# Fitting an Antibody to an Arginine-Rich Edge

Arginines pose a particular problem for a binder: each carries a positive charge that needs a partner, on a long side chain that also offers a surface for packing. The target here, a DUF6093 family protein from Streptomyces (the sequence may be one domain of it), presents several together. Arg17, Arg23, Arg25 and Arg51 surround a single acidic residue, Glu49, with less polar ground at Met47, Leu96 and Ala97. A binder must answer the charges and still fit closely.

Target sequence: MTSALDRLLAQGQMAARQLMTDRCRIEHSAGTDTTDDGQDIEQITTMYEGRCRVRPAAQAATTDRSGTVIVETWSYTVSVPLSVAGVRTGDAVQILASDDPALVGRRLRVKSIDRGTQITARRLACEEVAR

The starting binder was an antibody Fv, a heavy and a light variable domain, numbered here sequentially along each chain.

Starting design: VH: EVQLQQSGPDLVKPGASVKISCKTSGYTSTNYWMHWVKQSHGKSLEWIGGIVIGSGETSYNQKFKDKATMTVDKSSSTGYMELRSLTSEDSAVYYCTRGIVGDPYDIILDYWGQGTLVTVSS VL: DIQMTQTTSSLSASLGDRVTITCSASQGVGFDVNWYQQKPDGTVKLLIYYVKNLKSGVPSRFSGSGSGTDYSLTISNLEPEDIATYYCQQDDDFPATFGGGTKLEIK

Co-folded model of the target and the binder:
């Protein structure tokens, strides 16, 4: 017996993928190697390339134990298919194609990754980095 | 340097099978798709299917699902494609290619092997 | 299956010319168009992905454009090494399909 929830989640995941009209590449810095002469060389691994949905930043406000309001912001939310595994905080995101030409070529960094059950896409909170 | 090195050309008889190898080097192949492409003499390219080296997950063009079987040997970073029940229509050059790290539907073929000529003769 | 049509199967041009190779899809394919170069010796290289992104190492004289169903590859200053057959390819809808190719010859 296939649960009704499983069918609804599958339909939601397909719909989320169809809304992924942008294209991105996500890269991980695997660390820095040091040559014999002391130069640092950054090792980069592609973690994902493909469909994504880029949306404007969300803001969240919290209060620390002193009562100070802390506003956490990021530039963009980038959604990718749930099949994407291995993306980590700190990974670089480059927007390769978009109907919004102002997004093309932007470089972002993953700040946090939504995790949990009953989700339809992998959502990445990203901040923009200088080129 | 990313390289895909294919096995040499094969001359085979109708009804036989052939198994083409594709050895990868110069990158960590575990999560990458390896795809196979057919080119009949001087003609268009046809996508056959792909396989993820690390997991063995496959995706086939329905046109080839009864003709081709893809497998991998993770320990040697080598992919294989077996073509069965060969006819003259299977005579072609077959390429292995590296796909991107993406889902099964994202077919961008960024590095290509040298091709393997298969000739089916009576 | 989405049909990718390159109506010009062979094209002759002179060194230094601007050459445009066209590709039409049987339905809209968005950004999901890639271009490949096959040299006479059979060597195949990716030139352009997602319509207009140049692969690393591809000369800037190559460019891509298009949307909807109509796409093109342009070589702005033809060089002798550009003798090849050029293929468009879509991966918007399964299965991925290729155009019939355009063979470029230099006079």
């Amino acid at each position: 017996m296939t649960s009704a929830l499983d069918r609804l989640l599958a339909q939601g995941q397909m719909a989320a993928r169809q809304l992924m009209t942008d294209r991105c590449r996500i890269e991980h810095s695997a660390g820095t190697d040091t040559t014999d002469d002391g130069q640092d060389i950054e090792q980069i691994t592609t973690m994902y390339e493909g469909r994504c949905r880029v949306r404007p930043a969300a803001q969240a406000a919290t209060t620390d134990r002193s009562g100070t309001v802390i506003v956490e912001t990021w530039s963009y939310t980038v959604s990718v298919p749930l099949s994407v595994a291995g993306v980590r905080t700190g990974d670089a995101v480059q927007i390769l194609a978009s109907d919004d030409p102002a997004l093309v070529g932007r470089r972002l960094r993953v700040k946090s990754i939504d995790r949990g059950t009953q989700i339809t896409a992998r959502r990445l909170a990203c901040e923009e980095v200088a080129r | 340097e990313v390289q895909l090195q294919q096995s040499g050309p094969d001359l085979v008889k109708p009804g036989a099978s052939v198994k083409i190898s594709c050895k990868t080097s110069g990158y960590t192949s575990t999560n990458y798709w390896m795809h196979w492409v057919k080119q009949s003499h001087g003609k268009s390219l046809e996508w056959i299917g792909g396989i993820v080296i690390g997991s063995g997950e496959t995706s086939y063009n329905q046109k080839f699902k009864d003709k081709a079987t893809m497998t991998v040997d993770k320990s040697s970073s080598t992919g294989y494609m077996e073509l069965r029940s060969l006819t003259s229509e299977d005579s072609a050059v077959y390429y292995c290619t590296r796909g991107i790290v993406g889902d099964p539907y994202d077919i961008i073929l960024d590095y290509w092997g040298q091709g393997t000529l298969v000739t089916v003769s009576s | 299956d989405i049909q990718m049509t390159q109506t010009t199967s062979s094209l002759s041009a002179s060194l230094g010319d601007r050459v445009t190779i066209t590709c039409s899809a049987s339905q809209g394919v968005g950004f999901d168009v890639n271009w490949y170069q096959q040299k006479p010796d059979g060597t195949v290289k990716l030139l352009i992905y997602y319509v207009k992104n140049l692969k690393s190492g591809v000369p800037s004289r190559f460019s891509g454009s298009g949307s909807g169903t109509d796409y093109s590859l342009t070589i702005s200053n033809l060089e002798p090494e550009d003798i090849a057959t050029y293929y468009c390819q879509q991966d918007d809808d399964f299965p991925a399909t290729f155009g019939g190719g355009t063979k470029l010859e230099i006079k």

In its modelled complex, heavy Asp103 and Asp106 formed salt bridges with target Arg17 and Arg51 respectively, while light Asp32 paired with Arg23 and Arg51. Heavy Ile100 and Val101 and light Phe31 and Tyr50 supplied packing. All structures and all changes in binding described below were computed, not measured in a laboratory.

## Heavy p.Val101Tyr with light p.Asn53Phe

This double mutant changed the third heavy loop and the second light loop. It scored far below the starting design, which remained the incumbent. Val101 had packed on target Met47 and shared a backbone hydrogen bond with Glu49; the Asn53 side chain had bonded to the backbone of Leu96. The mutant gave no reliable pose, so its contacts cannot be compared. Phe53 could not have replaced the hydrogen bond of Asn53, which may be part of the reason.

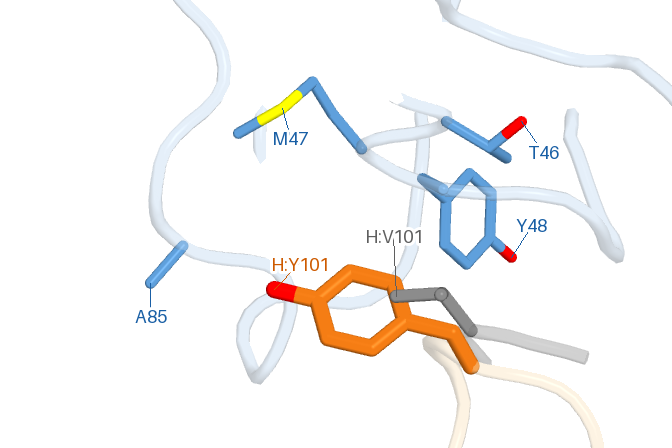
Heavy p.Val101Tyr near target Thr46, Met47, Tyr48 and Ala85, with the old side chain gray, the new one orange and the target's residues blue. Here and below, any dashes link polar atoms that lie close in one sampled model; some don't hold up in repeat predictions, and the text doesn't count them.

## Heavy p.Tyr32Glu with heavy p.Ile108Leu

These mutations lay in the first and third heavy loops. Together they made a better predicted binder, and the mutant became the incumbent. Neither site had much to lose: Tyr32 had only grazed target Thr46, and Glu32 made no steady contact, while residue 108 stayed at the margin of Glu49 as either Ile or Leu. Elsewhere, light Tyr50 gained packing on Glu49. These small differences do not clearly explain the improvement.

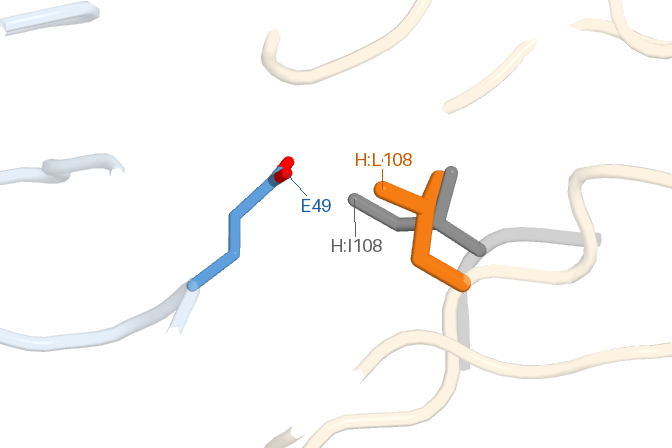
Heavy p.Ile108Leu near target Glu49.

## Light p.Asp32Ile with light p.Asn53Leu

Here two polar residues of the light chain, in its first and second loops, became aliphatic. Predicted affinity fell sharply, and the incumbent stayed in place. Asp32 had formed salt bridges with target Arg23 and Arg51, and Asn53 had held the backbone of Leu96 through its side chain. No dependable pose emerged for the mutant. A likely factor is that Ile and Leu can supply neither the charge nor the hydrogen bond, though the two losses were not tested separately.

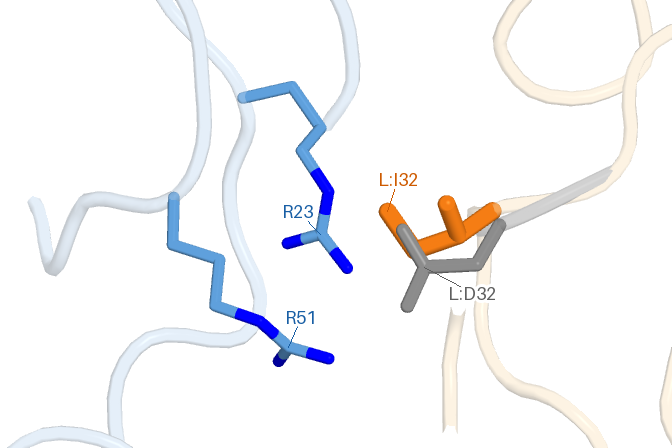
Light p.Asp32Ile near target Arg23 and Arg51, with the mutant laid onto the earlier design's pose.

## Heavy p.Val101Pro with light p.Tyr49Glu

This mutant put proline in the third heavy loop and an acid at a light framework position. It scored about level with the incumbent, which was kept. Val101 had packed on target Thr46, Met47 and Tyr48; Pro101 lost that packing but preserved the backbone hydrogen bond with Glu49. Light Glu49 exchanged a hydrogen bond to target Arg25 for a salt bridge, yet also sat near the target's own Glu49. That mixture of attraction and repulsion may have left little net change. Heavy Asp106 also lost its salt bridge with Arg51.

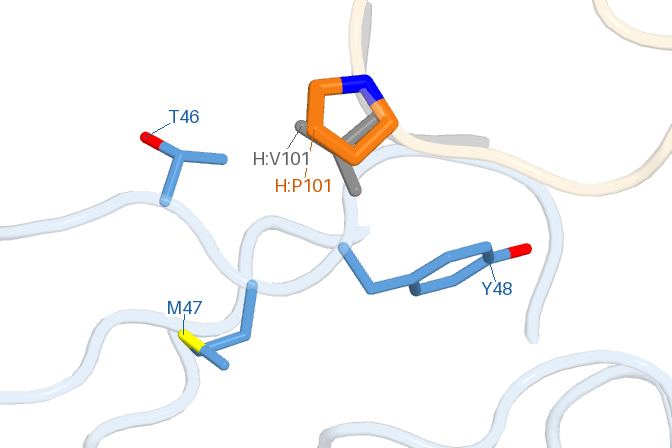
Heavy p.Val101Pro near target Thr46, Met47 and Tyr48.

## Heavy p.Tyr105Leu and p.Asp106Ala with light p.Tyr50Phe

Two neighbours in the third heavy loop changed along with one residue of the second light loop. The triple mutant was a poorer predicted binder, so the incumbent stood. Leu105 still packed on target Arg17, and light Phe50 still packed on Arg23, Glu49 and Leu96, adding Gly50. Ala106, however, lacked the charge with which Asp106 had bridged Arg17 and Arg51, a plausible contributor. Heavy Val101 also lost its hydrogen bond with Glu49 and its packing on Met47 and Tyr48, outweighing, it seems, some new light-chain contacts.

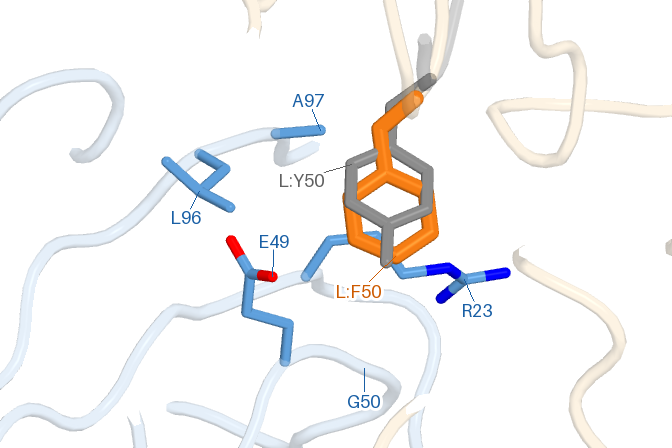
Light p.Tyr50Phe near target Arg23, Glu49, Gly50, Leu96 and Ala97.

## Heavy p.Gly102Ile with light p.Phe31Tyr and p.Tyr50Arg

This mutant enlarged a glycine in the third heavy loop and altered two aromatic residues of the light chain. It was predicted to weaken binding severely, and the incumbent was retained. Gly102 had lain lightly against target Tyr48 and Glu49, Phe31 had packed on Ala97, Ser98 and Asp99, and Tyr50 on Arg23, Glu49 and Leu96. The model settled on no trustworthy pose. Arg50 would bring positive charge towards Arg23, one possible cause among three mutations.

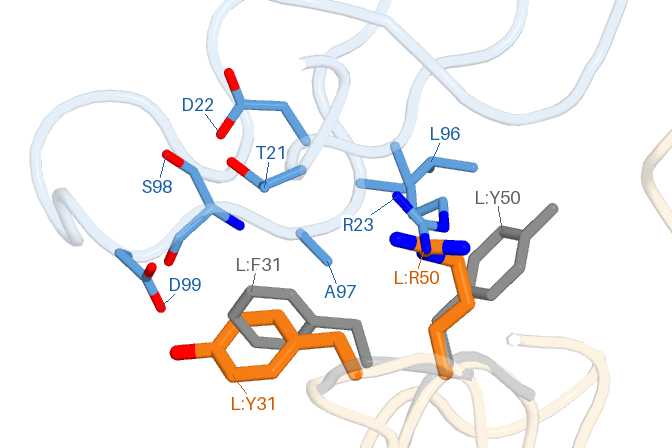
Light p.Tyr50Arg and p.Phe31Tyr near target Thr21, Asp22, Arg23, Leu96, Ala97, Ser98 and Asp99, with the mutant laid onto the earlier design's pose.

## Heavy p.Ile100His, p.Gly102Phe and p.Asp103Leu

All three mutations fell within one short stretch of the third heavy loop. The mutant scored far below the incumbent, which did not change. Ile100 had packed on target Glu49, Gly102 had made slight contact with Tyr48 and Glu49, and Asp103 had packed on Arg17 and Pro81 while forming a salt bridge with Arg17. With no convincing pose, the new contacts are unknown. Leu103 would leave Arg17 without that charged partner, which probably contributed.

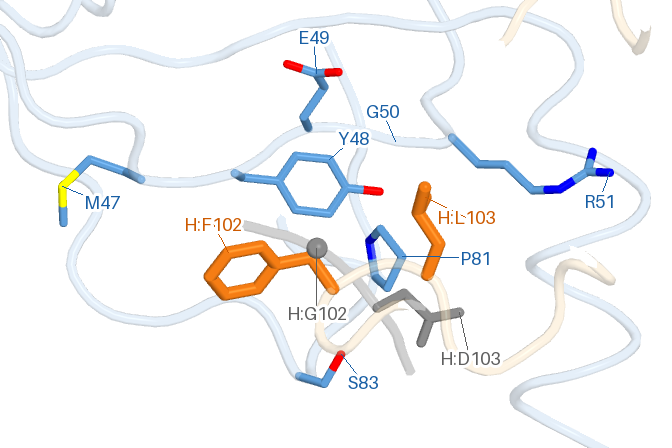
Heavy p.Asp103Leu and p.Gly102Phe near target Met47, Tyr48, Glu49, Gly50, Arg51, Pro81 and Ser83.

## Heavy p.Tyr105Trp with light p.Tyr50Lys

One aromatic residue became larger and another became a base. Predicted affinity fell, and the incumbent remained. The antibody also took up a different pose, in which Trp105 touched far more of the target than Tyr105 had: it packed on Ala16, Arg17, Leu19, Met20, Pro81 and Ala121, with hydrogen bonds to Arg17, Arg51 and the backbone of Thr120. Light Lys50 lost the packing of Tyr50 on Arg23, Glu49 and Leu96, touched Ser83 instead, and lay near Arg51. Repulsion between those like charges may have offset some of the gains.

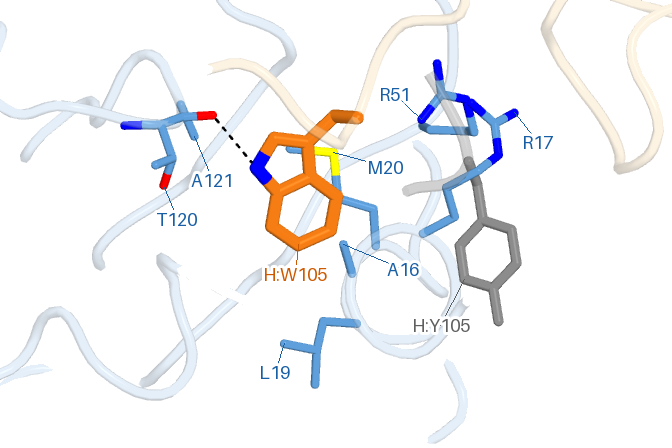
Heavy p.Tyr105Trp near target Ala16, Arg17, Leu19, Met20, Arg51, Thr120 and Ala121, with the old binder laid onto the new pose.

## Heavy p.Val52Lys, p.Val101Pro and p.Pro104Ile

Proline at heavy 101 returned, now with changes in the second heavy loop and at position 104. This mutant was predicted to strengthen binding and replaced the incumbent. Pro101 matched Val101 contact for contact, packing on target Thr46, Met47 and Tyr48 and keeping the backbone hydrogen bond with Glu49. Lys52 touched nothing steadily, as Val52 had not, and Ile104 gave up a faint contact with Ser83. Since Asp103 also lost packing on Pro81, and Asp106 its salt bridge with Arg51, the contacts do not account for the gain.

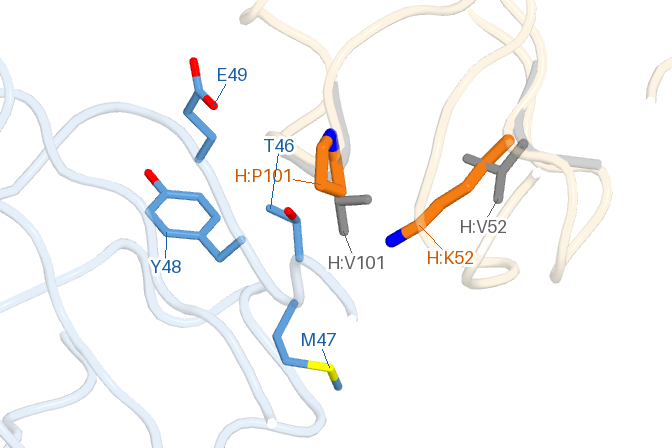
Heavy p.Val101Pro and p.Val52Lys near target Thr46, Met47, Tyr48 and Glu49.

## Heavy p.Asn31Trp and p.Asp106Tyr with light p.Tyr50Glu

These mutations touched the first and third heavy loops and the second light loop. The result was a much poorer predicted binder, and the incumbent was kept. Asn31 had bonded through its side chain to the backbone of target Met47, Asp106 had bridged Arg17, and light Tyr50 had packed on Arg23, Glu49 and Leu96. No secure pose was found. Tyr106 has no negative charge to offer Arg17, which may explain part of the loss.

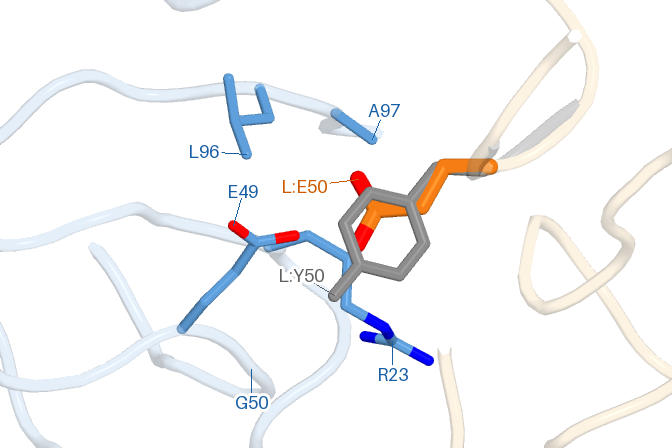
Light p.Tyr50Glu near target Arg23, Glu49, Gly50, Leu96 and Ala97, with the mutant laid onto the earlier design's pose.

## Heavy p.Pro101Phe with heavy p.Asp103Glu

Both mutations lengthened side chains in the third heavy loop. Predicted affinity dropped steeply, leaving the incumbent in place. Glu103 did well on paper, keeping the salt bridge with target Arg17 and adding packing on Pro81 and a hydrogen bond to Ser83. Phe101 kept the backbone hydrogen bond with Glu49 but packed only on Thr46, no longer on Met47 or Tyr48, and light Tyr50 lost its packing on Glu49. The bulk of Phe101 may have suited the site badly.

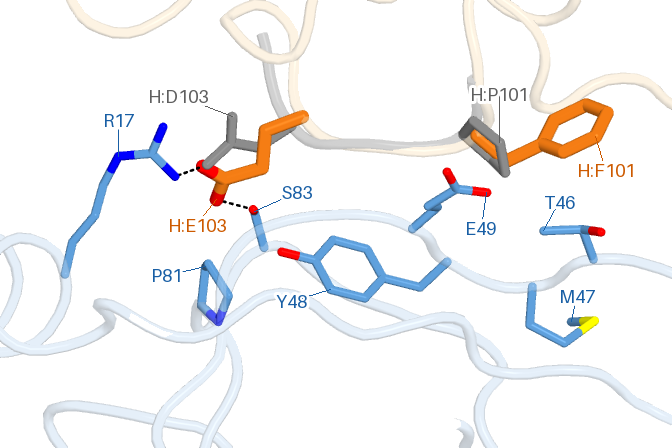
Heavy p.Pro101Phe and p.Asp103Glu near target Arg17, Thr46, Met47, Tyr48, Glu49, Pro81 and Ser83.

## Heavy p.Asp106Thr with light p.Asp32Leu

Each chain exchanged an aspartate for an uncharged residue. The mutant scored far below the incumbent, which was unchanged. Heavy Asp106 had bridged target Arg17, and light Asp32 had bridged Arg23 and Arg51. No pose could be relied on afterwards. The simplest inference is that the arginines lost needed negative partners, though the share owed to each mutation is unknown.

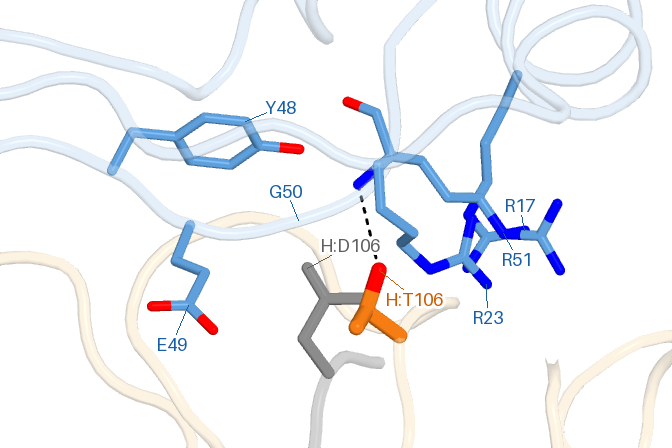
Heavy p.Asp106Thr near target Arg17, Arg23, Tyr48, Glu49, Gly50 and Arg51.

## Light p.Asp92Asn with light p.Phe94Ser

Both mutations lay in the third light loop. They gave a better predicted binder, and the mutant became the incumbent. Asp92 had formed a salt bridge with target Arg51, whereas Asn92 only brushed against it; residue 94 had no steady contact before or after. Losing a salt bridge would not suggest a gain, so the listed contacts leave this result unexplained.

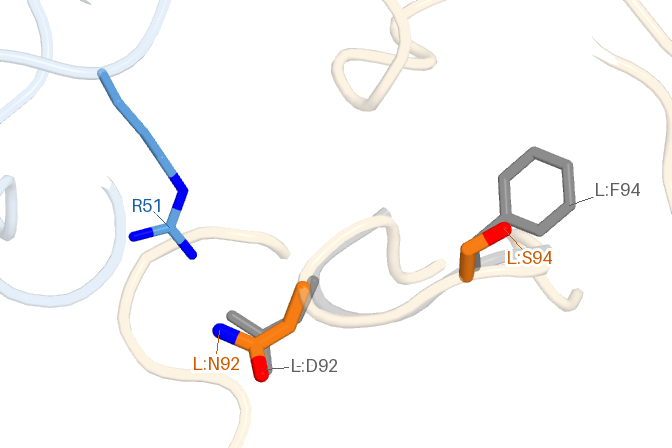
Light p.Asp92Asn and p.Phe94Ser near target Arg51.

## Heavy p.Thr30Ala with heavy p.Ile107Val

These were modest trims in the first and third heavy loops. The mutant scored about the same as the incumbent, which was retained. Neither residue had touched the target steadily, and neither replacement did, which fits the absence of a clear effect.

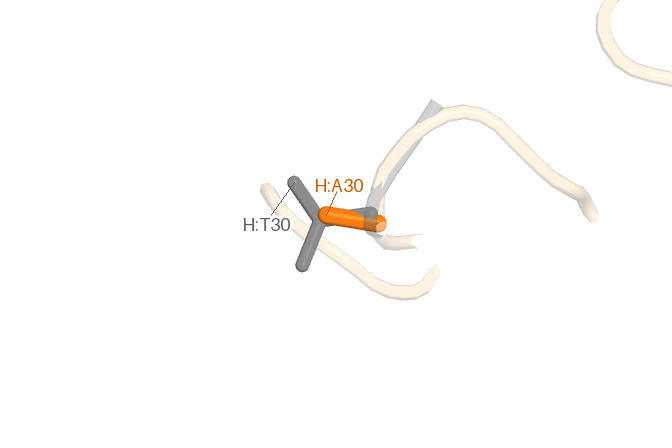
Heavy p.Thr30Ala, with no target residue close enough to be drawn.

## Heavy p.Pro101Leu with light p.Asn92Tyr

Two sites altered earlier changed again, one in each chain's third loop. Predicted affinity fell heavily, and the incumbent held. Leu101 kept the backbone hydrogen bond with target Glu49 but lost all the packing of Pro101 on Thr46, Met47 and Tyr48. Tyr92 gained a backbone hydrogen bond to Arg51. Meanwhile light Phe31 lost packing on Arg23, and light Tyr50 lost both its packing on and hydrogen bond to Glu49. The larger side chains may have disturbed the fit, but the data do not separate them.

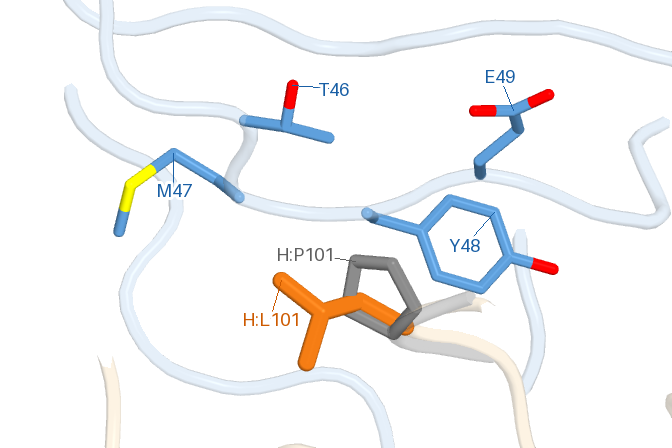
Heavy p.Pro101Leu near target Thr46, Met47, Tyr48 and Glu49.

## Heavy p.Gly102Lys and p.Asp106Asn with light p.Tyr50Arg

This mutant added two basic residues and removed an acid. It was predicted to weaken binding greatly, so the incumbent was kept. Gly102 had rested lightly on target Tyr48 and Glu49, Asp106 had bridged Arg17, and light Tyr50 had packed on Arg23, Glu49 and Leu96 with a hydrogen bond to Glu49. The mutant yielded no firm pose. Shifting the binder towards positive charge beside so many arginines was probably unfavourable.

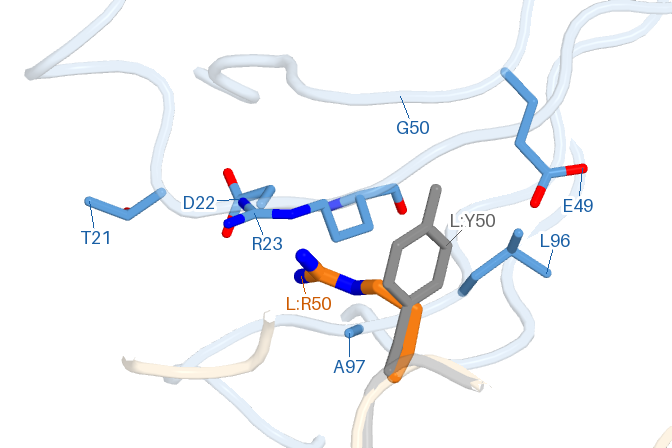
Light p.Tyr50Arg near target Thr21, Asp22, Arg23, Glu49, Gly50, Leu96 and Ala97, with the mutant laid onto the earlier design's pose.

## The Final Design

The best design overall was the incumbent formed with light p.Asp92Asn and p.Phe94Ser. It also carried heavy p.Tyr32Glu, p.Val52Lys, p.Val101Pro, p.Pro104Ile and p.Ile108Leu, and it scored far above the starting design in predicted binding.

Final design: VH: EVQLQQSGPDLVKPGASVKISCKTSGYTSTNEWMHWVKQSHGKSLEWIGGIKIGSGETSYNQKFKDKATMTVDKSSSTGYMELRSLTSEDSAVYYCTRGIPGDIYDILLDYWGQGTLVTVSS VL: DIQMTQTTSSLSASLGDRVTITCSASQGVGFDVNWYQQKPDGTVKLLIYYVKNLKSGVPSRFSGSGSGTDYSLTISNLEPEDIATYYCQQDNDSPATFGGGTKLEIK

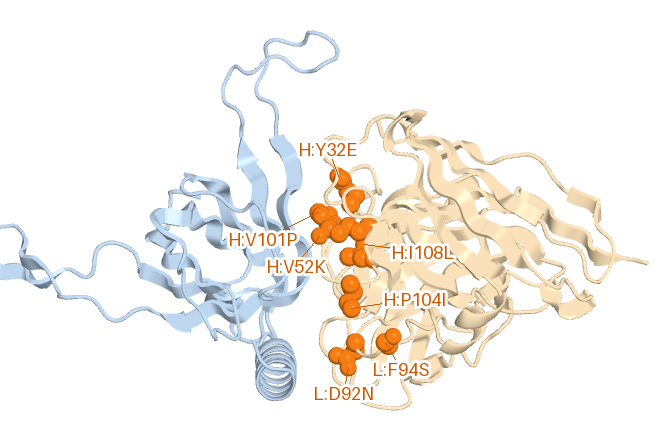
The whole final complex, with the target pale blue, the binder pale orange, and the side chains that differ from the start shown as orange spheres.

## What This Target Wants from a Binder

The predictions favor negative charge placed opposite the arginines. Heavy Asp103 and Asp106 meet Arg17, and light Asp32 meets Arg23 and Arg51. Every mutant that replaced Asp106 or Asp32 scored lower, though always with other mutations present. Glu103 kept its salt bridge, but its own effect remains unresolved. Nor is every acid essential: light Asn92 replaced Asp92 in an improved mutant.

At heavy 101, a compact Val or Pro is favored against Thr46, Met47 and Tyr48; Tyr, Phe and Leu all appeared in much poorer mutants. The backbone hydrogen bond with Glu49 is not sufficient, since it survived with Phe and Leu. Heavy Gly102 is best left small, as Ile, Phe and Lys all accompanied large losses.

Light Tyr50 suits the ground between Arg23, Glu49 and Leu96. Phe, Lys, Arg and Glu there all came with poorer predictions, and the basic choices risk repelling arginines. Light Asn53 is worth keeping for its hydrogen bond to the backbone of Leu96, light Phe31 for its packing around Ala97, and heavy Tyr105 for its contact with Arg17, although none of these was tested alone.

Residues at the edge, such as heavy 30, 32, 52, 107 and 108, appear more open to change. What the predictions advise against is bulk at heavy 101 and 102, added positive charge near the arginines, and the loss of the aspartates that face them.